Reshaping a nanobody against a Sarcina DUF4176 protein

The surface this nanobody covers is a mixed one: hydrophobic side chains on the target's strands, a short polar helix rich in glutamate, and a loop carrying both kinds of charge. The target is a DUF4176 domain-containing protein from an unclassified Sarcina, and its sequence may represent just one domain.

Target: MVKWNGLLPLGSIVLLNGSDKRMQIIGQVQADAVTHKVYDYAAVPFPEGYIDENELAMFQHEDIRLINAIGHLDDGEWEALAHLKELRDDLREGRVTVEELLERRGHTNV

Starting nanobody: QVQLVESGGGLVQAGGSLRLSCAASGSSFSFFSTGWYRQAPGKQRELVAAITISSGIKYADSVKGRFTLSRDNAKNTVYLQMNSLKPEDTAVYYCNVGGYTGYWGQGTQVTVSS

Folding the sequences together gives this model.
């Protein structure tokens, strides 16, 4: 497990356990819409980028064996990461449900 | 490095069944989509079945109702149950992890005789 306090920023490039394919983080605290399993990260192959869902990876921080690059960090990104860490903790402890998460991210109206 | 090992191919009579297996070493399938492609002589490689990252299963129209894809995460293995085999199912079957930019097995020959 790679040590990092909280979640990696968007754009970070990592290697996963048992893989030598570079993956670039494009999302954090993502839910599988079918199983409702929550993942710390969604990533695309680097440098290819997004192609389609077959090339995506979804994983937890503990699945990272190496951080090749840290994405851009500024005050706004640090604040966003703090909020995402809080959301991740709330989901893990049942204070927020996966259905609430999907509603907040997908649709806010009628 | 991910290594994919296919097994279960062979020669079978039309109407018969085969079960293909693909075991991954060194990585969990749960990070990536997984599935099977096939390539017949003189044709392009085509998708047969895949478990997508959203855990949906996608099948080629030509195999729906006859083939069943399943996954055993504890064994890090994906299976393709092929029933009611037809001569046109004859091809090299490739295990795949992570789509076209991901990892490919070496392939296993399936031959369906009439």
């Amino acid at each position: 497990m790679v040590k990092w306090n909280g979640l990696l920023p968007l754009g970070s490039i990592v290697l996963l356990n048992g893989s030598d394919k570079r993956m670039q983080i494009i999302g954090q605290v993502q839910a599988d819409a079918v199983t409702h399993k929550v993942y710390d990260y969604a990533a695309v192959p680097f440098p290819e980028g997004y192609i389609d869902e077959n090339e995506l990876a979804m994983f937890q921080h503990e699945d990272i064996r190496l951080i090749n690059a840290i994405g851009h960090l500024d005050d706004g990104e640090w604040e966003a990461l703090a909020h995402l860490k809080e959301l991740r903790d709330d989901l893990r402890e049942g204070r927020v449900t996966v259905e609430e998460l999907l509603e907040r991210r997908g649709h806010t109206n009628v | 490095q991910v290594q994919l090992v296919e097994s279960g191919g062979g020669l079978v009579q039309a109407g018969g069944s085969l079960r293909l297996s693909c075991a991954a070493s060194g990585s969990s399938f749960s990070f990536f989509s997984t599935g099977w492609y096939r390539q017949a002589p003189g044709k392009q490689r085509e998708l047969v079945a895949a478990i997508t990252i959203s855990s949906g299963i996608k099948y080629a129209d030509s195999v729906k109702g006859r083939f069943t894809l399943s996954r055993d995460n504890a064994k890090n293995t994906v299976y393709l149950q092929m029933n009611s085999l037809k001569p046109e199912d004859t091809a090299v079957y490739y295990c795949n992890v992570g789509g076209y930019t991901g990892y490919w097995g070496q392939g296993t020959q399936v031959t369906v005789s009439s």

Numbering runs sequentially along each chain, without an antibody scheme. Every structure and effect here comes from computer modelling, and none has been measured.

At the start, the binder's CDR1 loop lays Phe31 and Phe32 over a patch that includes the target's Leu16, Met23, Ala57 and Phe59. CDR2 meets the target's Glu53, Leu56 and Met58, while CDR3 runs along its Asn54 and Glu55. Each candidate is made from the template, the best design so far, and its swaps carry forward only if it beats that template.

Is a candidate with Ile53Trp, Gly99Thr and Tyr100Trp predicted to be a stronger or weaker binder than the template? Result: weaker. The model cannot place it reliably. In the template, Ile53 in CDR2 rests against the target's Leu56 and Met58, and the backbones of Gly99 and Tyr100 in CDR3 hydrogen bond to its Asn54 and Glu55. Added bulk may disrupt that fit, though no single swap can be blamed.

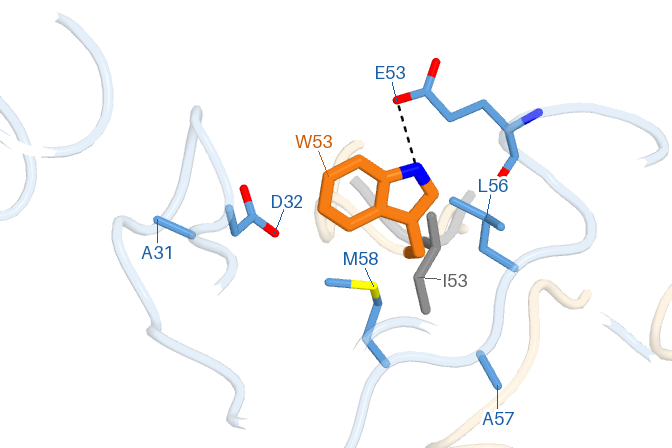
Ile53Trp near the target's Leu56 and Met58, with the old side chain gray, the new one orange and target residues blue. Throughout, dashed lines are the polar contacts of just the one model drawn; only those that persist from model to model count as bonds in the text.

Is Ser54Thr with Tyr103Ser a neutral change for predicted binding? Result: yes, neutral. Position 54 in CDR2 goes from grazing the target to hydrogen bonding with its Glu53. Position 103 in CDR3 loses its hydrogen bonds to the target's Ser19, Asp20 and Lys21. The gain and loss may cancel, or neither may matter much.

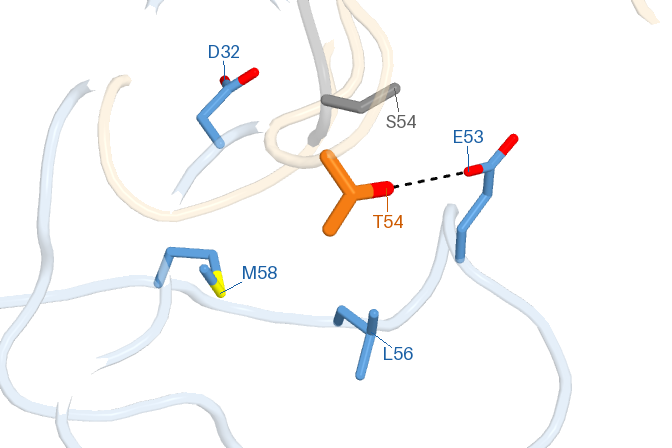
Ser54Thr beside the target's Asp32 and Glu53.

Do Thr52Arg and Ser54Lys, both in CDR2, give better predicted affinity? Result: yes, better affinity. Arg52 lies against the target's Glu53, as threonine did, but brings a complementary charge. Lys54 reaches much farther than serine, hydrogen bonding to the target's Gln30 and leaning on its Leu56 and Met58. Either swap could be responsible, and both enter the template.

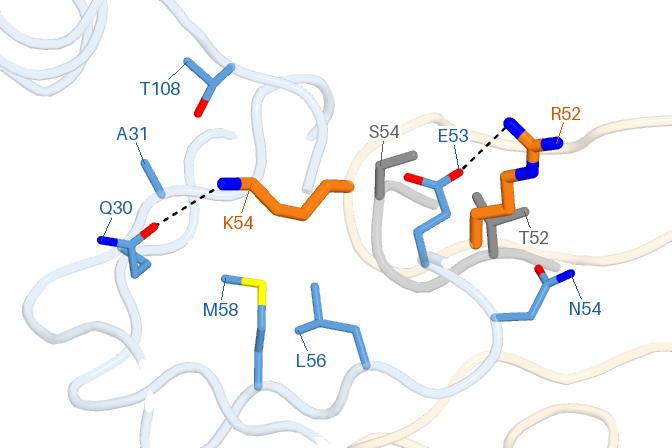
Thr52Arg and Ser54Lys among the target's Gln30, Glu53, Leu56 and Met58.

Does a candidate with Ser55Asn, Gly98Val and Tyr100Arg bind more tightly in the model? Result: no, far less tightly. No dependable binding geometry emerges. The template's Ser55 hydrogen bonds to the target's Glu53, while Gly98 sits at the edge of its Asn54 and Glu55, and the Tyr100 backbone bonds to that glutamate. All three swaps border the polar helix, so their effects are hard to separate.

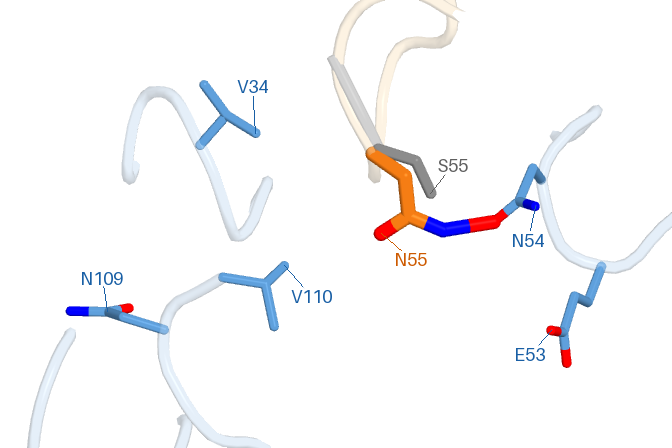
Ser55Asn near the target's Val34, Glu53 and Asn54.

Is a candidate with Phe31Leu, Phe32Tyr and Ile53Leu worth synthesizing for tighter binding? Result: probably not, as predicted binding looks unchanged. Leu31 keeps the backbone bond to the target's Met58 but lets go of its Leu16, which Tyr32 now touches instead of Met23. Leu53 adds backbone bonds to the target's Ala33 and Glu53. These conservative swaps seem to redistribute contacts without net benefit.

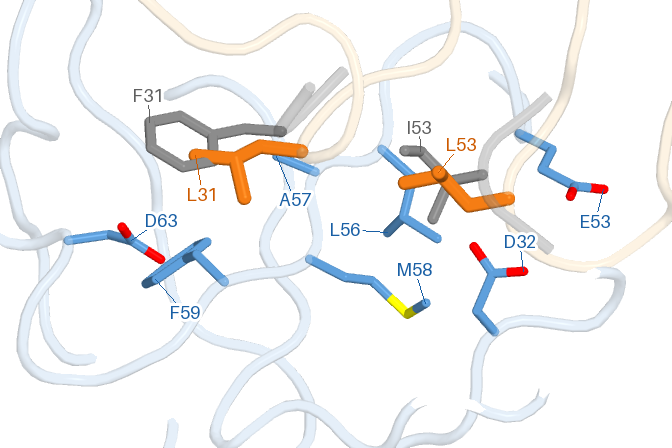
Phe31Leu and Ile53Leu with the target's Glu53, Met58, Phe59 and Asp63.

Do Lys54Arg and Thr101Ala make for a stronger or weaker predicted binder? Result: neither, about on par with the template. Arg54 stays against the target's Leu56 but loses lysine's contacts with Gln30 and Met58. In CDR3, Ala101 trades the target's Glu55 for Pro45 and keeps touching Glu48. The bond to the target's Gln30 therefore appears dispensable.

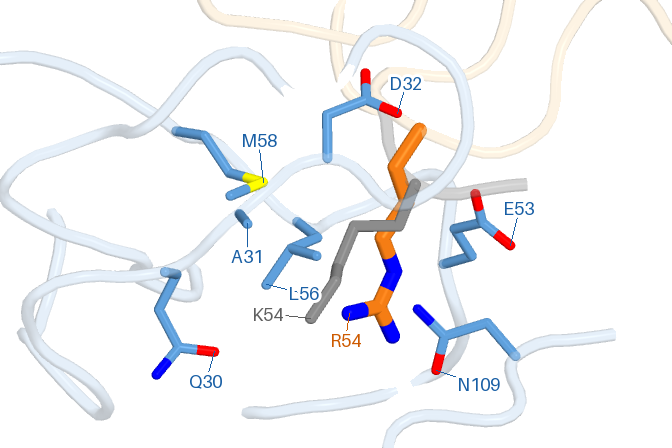
Lys54Arg near the target's Gln30, Leu56 and Met58.

Is the combination of Phe31Ile, Gly99Ile and Thr101Gly neutral for predicted binding? Result: no, it is highly detrimental. The model finds no convincing complex. The template's Phe31 and Gly99 bond backbone to backbone with the target's Met58 and Asn54, and Thr101 rests on its Glu48 and Glu55. A branched side chain at 99 could obstruct that close approach, but the other swaps remain suspects.

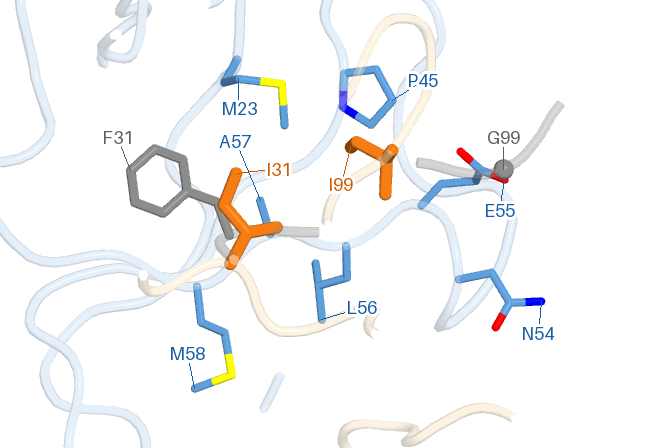
Phe31Ile and Gly99Ile with the target's Asn54, Glu55 and Met58.

Does Ser28His in CDR1 improve predicted affinity? Result: no, about equal affinity. Serine hydrogen bonds to the backbone of the target's Gly18, whereas histidine bonds to the Asn17 backbone and touches both residues. One polar contact with this loop seems as good as the other.

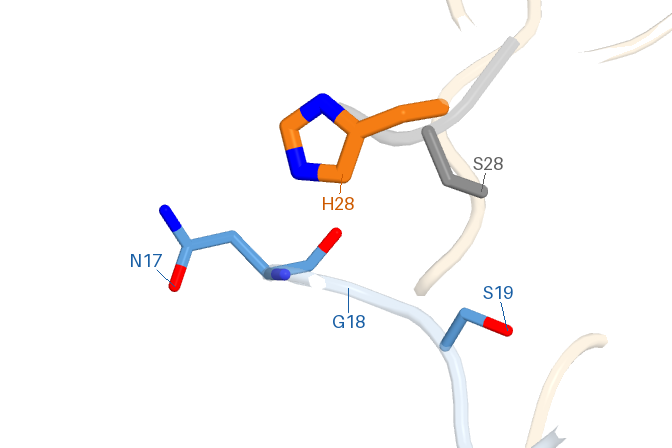
Ser28His beside the target's Asn17, Gly18 and Ser19.

Is the Ala50Ser candidate expected to bind more tightly? Result: no, just as tightly. Alanine in CDR2 only brushes the target's Asn54, and the new hydroxyl hydrogen bonds to it. Such a bond may do little more than replace one with water.

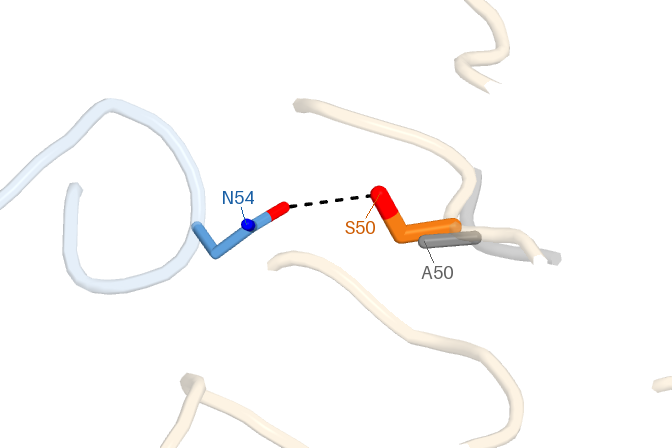
Ala50Ser next to the target's Asn54.

Is Ser55Thr worth making if the goal is tighter binding? Result: probably not, since modelled binding holds steady. Threonine preserves serine's hydrogen bond to the target's Glu53 and adds some nonpolar contact with it. Either small hydroxyl side chain appears to serve.

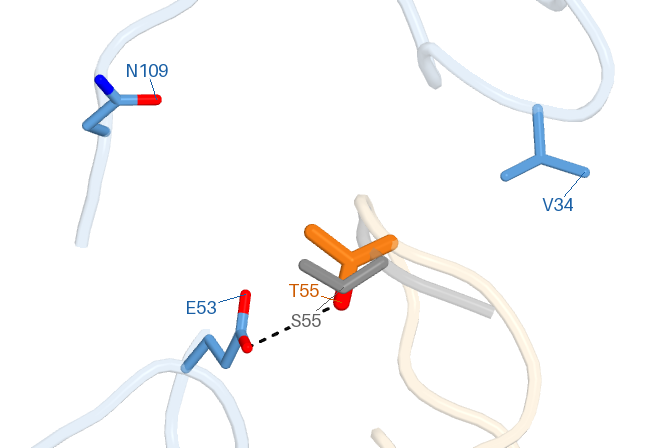
Ser55Thr near the target's Val34 and Glu53.

Is a candidate with Gly98Tyr and Thr101Val a stronger or weaker binder in the model? Result: much weaker. Its position on the target becomes uncertain. Valine removes a hydroxyl beside the target's Glu48 and Glu55, although the candidate with Ala101 did without it. That points tentatively to the large ring replacing Gly98, next to the target's Asn54 and Glu55.

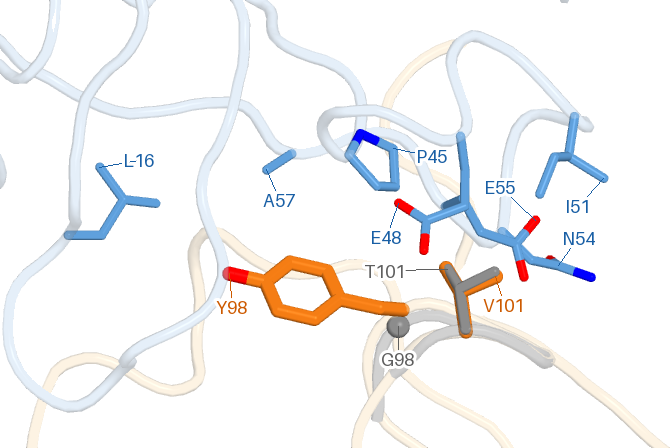
Gly98Tyr and Thr101Val with the target's Glu48, Asn54 and Glu55.

Are Lys54Val and Ser55Ile together a neutral change for predicted binding? Result: no, they are detrimental. The model offers no trustworthy new contacts. These branched hydrophobic side chains can reproduce neither lysine's reach to the target's Gln30 nor serine's hydrogen bond to its Glu53, so lost polarity in CDR2 is a plausible cause.

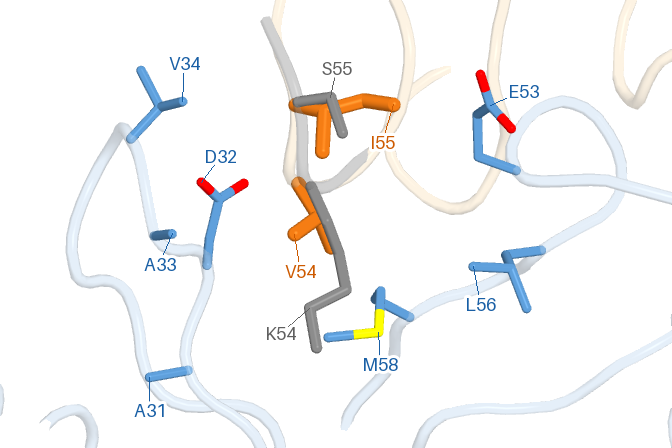
Lys54Val and Ser55Ile near the target's Val34, Glu53, Leu56 and Met58.

Does Phe31Ser give better predicted affinity than the template has? Result: no, about the same. The ring's contacts with the target's Leu16, Phe59 and Asp63 vanish. Serine keeps the backbone bond to the target's Met58 and adds its own bond to that backbone, while the binder's Phe32 picks up Leu16. The backbone at position 31 seems to matter more than the ring.

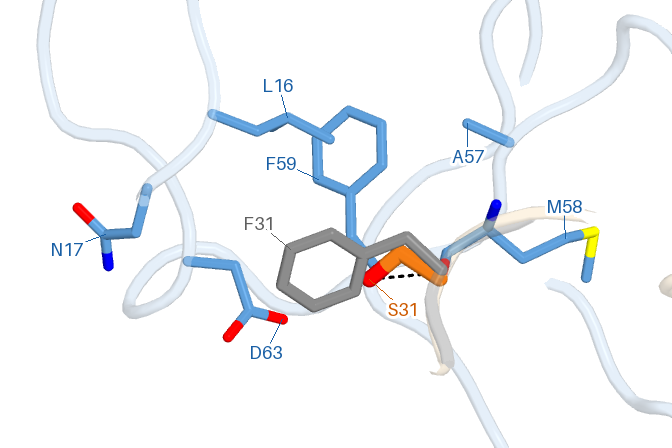
Phe31Ser with the target's Leu16, Met58, Phe59 and Asp63.

Does a candidate with Phe32Tyr, Lys54Phe and Thr101Gly bind more tightly in the prediction? Result: no, far less tightly. It has no well-defined placement. Tyr32 was tolerated in an earlier combination, so suspicion falls on a rigid ring where Lys54 reached the target's Gln30, or on a flexible glycine where Thr101 met its Glu48 and Glu55.

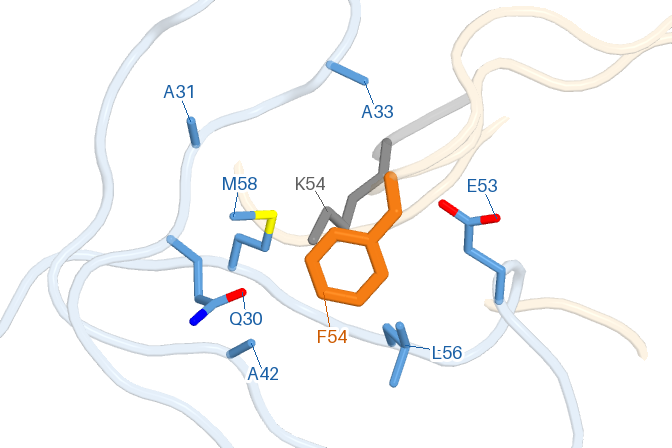
Lys54Phe near the target's Gln30, Leu56 and Met58.

Is Gly98Arg worth synthesizing for tighter binding? Result: no, it is predicted to bind much worse. This swap alone leaves the model unable to settle on a complex, even though the target's Glu55 offers an opposite charge nearby. Glycine makes hardly any contact, yet every candidate replacing it has fallen sharply. The loop probably needs either the empty space or glycine's backbone freedom.

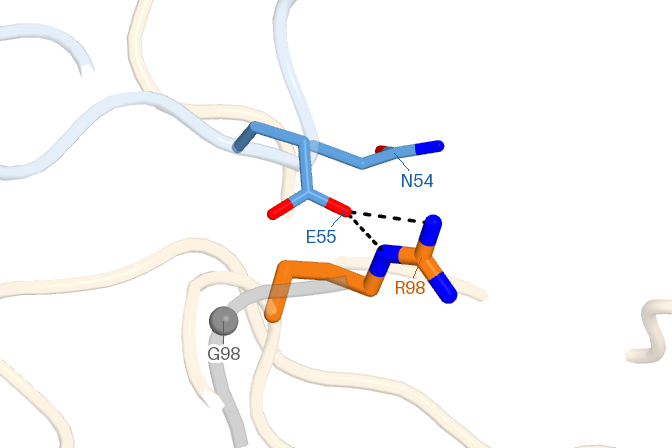
Gly98Arg beside the target's Asn54 and Glu55.

Is a candidate with Phe31Leu, Phe32Leu and Tyr100Phe predicted to be stronger or weaker? Result: much weaker. No reliable arrangement is found. Leu31 was tolerated before, which leaves the loss of the Phe32 ring over the target's Met23 and Ala57, or of the Tyr100 hydroxyl, as likelier causes. The contacts cannot decide between them.

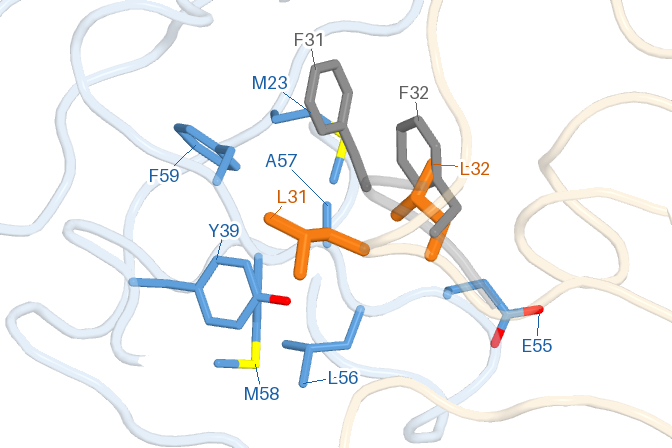
Phe31Leu and Phe32Leu, with the candidate laid onto the template's pose, near the target's Met23, Ala57 and Phe59.

Is Ile53Met neutral as far as predicted binding goes? Result: no, it is beneficial. Isoleucine touches the target's Met58, and methionine keeps that contact while extending to its Tyr39. A longer, flexible side chain probably fills this hydrophobic spot better. The binder's Ser27 also gains a bond to the backbone of the target's Gly18. Met53 joins the template.

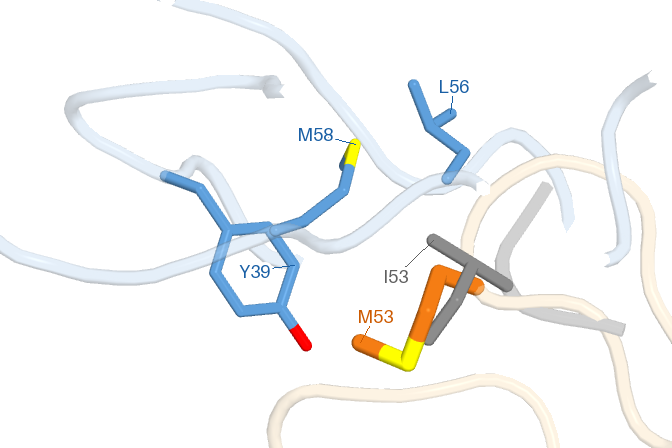
Ile53Met with the target's Tyr39, Leu56 and Met58.

Do Ser55Tyr and Gly56Phe improve predicted affinity? Result: no, affinity is far poorer. The model cannot dock this candidate with confidence. The template's Ser55 bonds to the target's Glu53 through both backbone and side chain, and Gly56 just skims its Val34. Two rings may crowd or distort this part of CDR2.

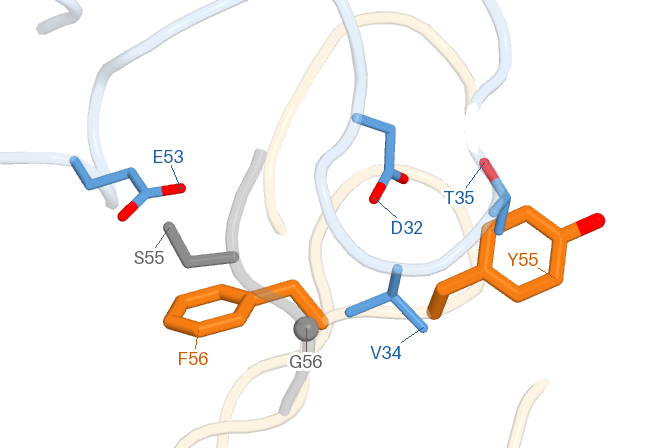
Ser55Tyr and Gly56Phe, with the candidate laid onto the template's pose, near the target's Val34 and Glu53.

Is a candidate with Ser28Thr, Phe31Ser and Tyr100Ser expected to bind more tightly? Result: yes, more tightly. Thr28 only grazes the target's Asn17, where serine now has no lasting contact. Ser31 gives up the ring's contacts but retains the backbone bond to the target's Met58. Ser100 keeps tyrosine's backbone bond to the target's Glu55 and adds one from its hydroxyl. That bond is an appealing explanation, since Phe31Ser was neutral on an earlier template, but it is never tested alone. All three swaps carry forward.

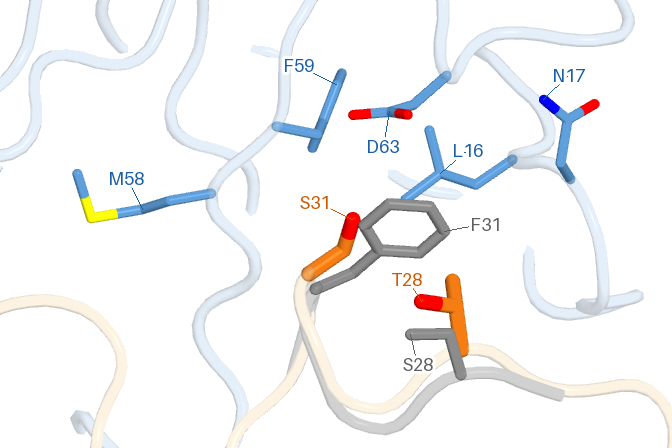
Ser28Thr and Phe31Ser near the target's Asn17, Met58 and Phe59.

That candidate is the best overall, carrying Ser28Thr, Phe31Ser, Thr52Arg, Ile53Met, Ser54Lys and Tyr100Ser. Its predicted binding is far better than the starting nanobody's, though the modelled interface is only moderately certain.

Final nanobody: QVQLVESGGGLVQAGGSLRLSCAASGSTFSSFSTGWYRQAPGKQRELVAAIRMKSGIKYADSVKGRFTLSRDNAKNTVYLQMNSLKPEDTAVYYCNVGGSTGYWGQGTQVTVSS

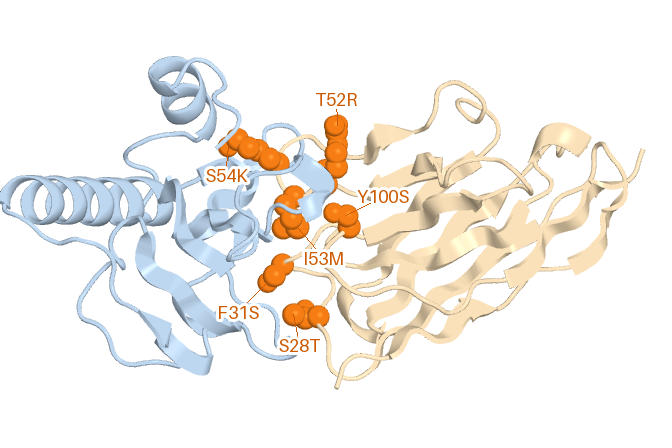
The final complex, with the target pale blue, the binder pale orange and side chains that differ from the start as orange spheres.

So what does this target want? The predictions favor a binder that surrounds its polar helix. Arg52 forms a salt bridge with the target's Glu53, and a small hydroxyl side chain at 55 hydrogen bonds to the same glutamate. Ser33 and the Gly99 backbone hold the target's Asn54, and Ser100 holds its Glu55.

On the strands, they favor a flexible hydrophobic methionine at binder position 53, against the target's Tyr39 and Met58, and a long, positively charged side chain at 54. An aromatic ring at 32 covers the target's Leu16 and Ala57, while position 31 can be small as long as its backbone pairs with the target's Met58.

The clearest thing to avoid is replacing the binder's Gly98. The predictions also lean against side chains at 99, bulky or hydrophobic swaps at 54 through 56, and glycine at 101, although those warnings all come from combined swaps.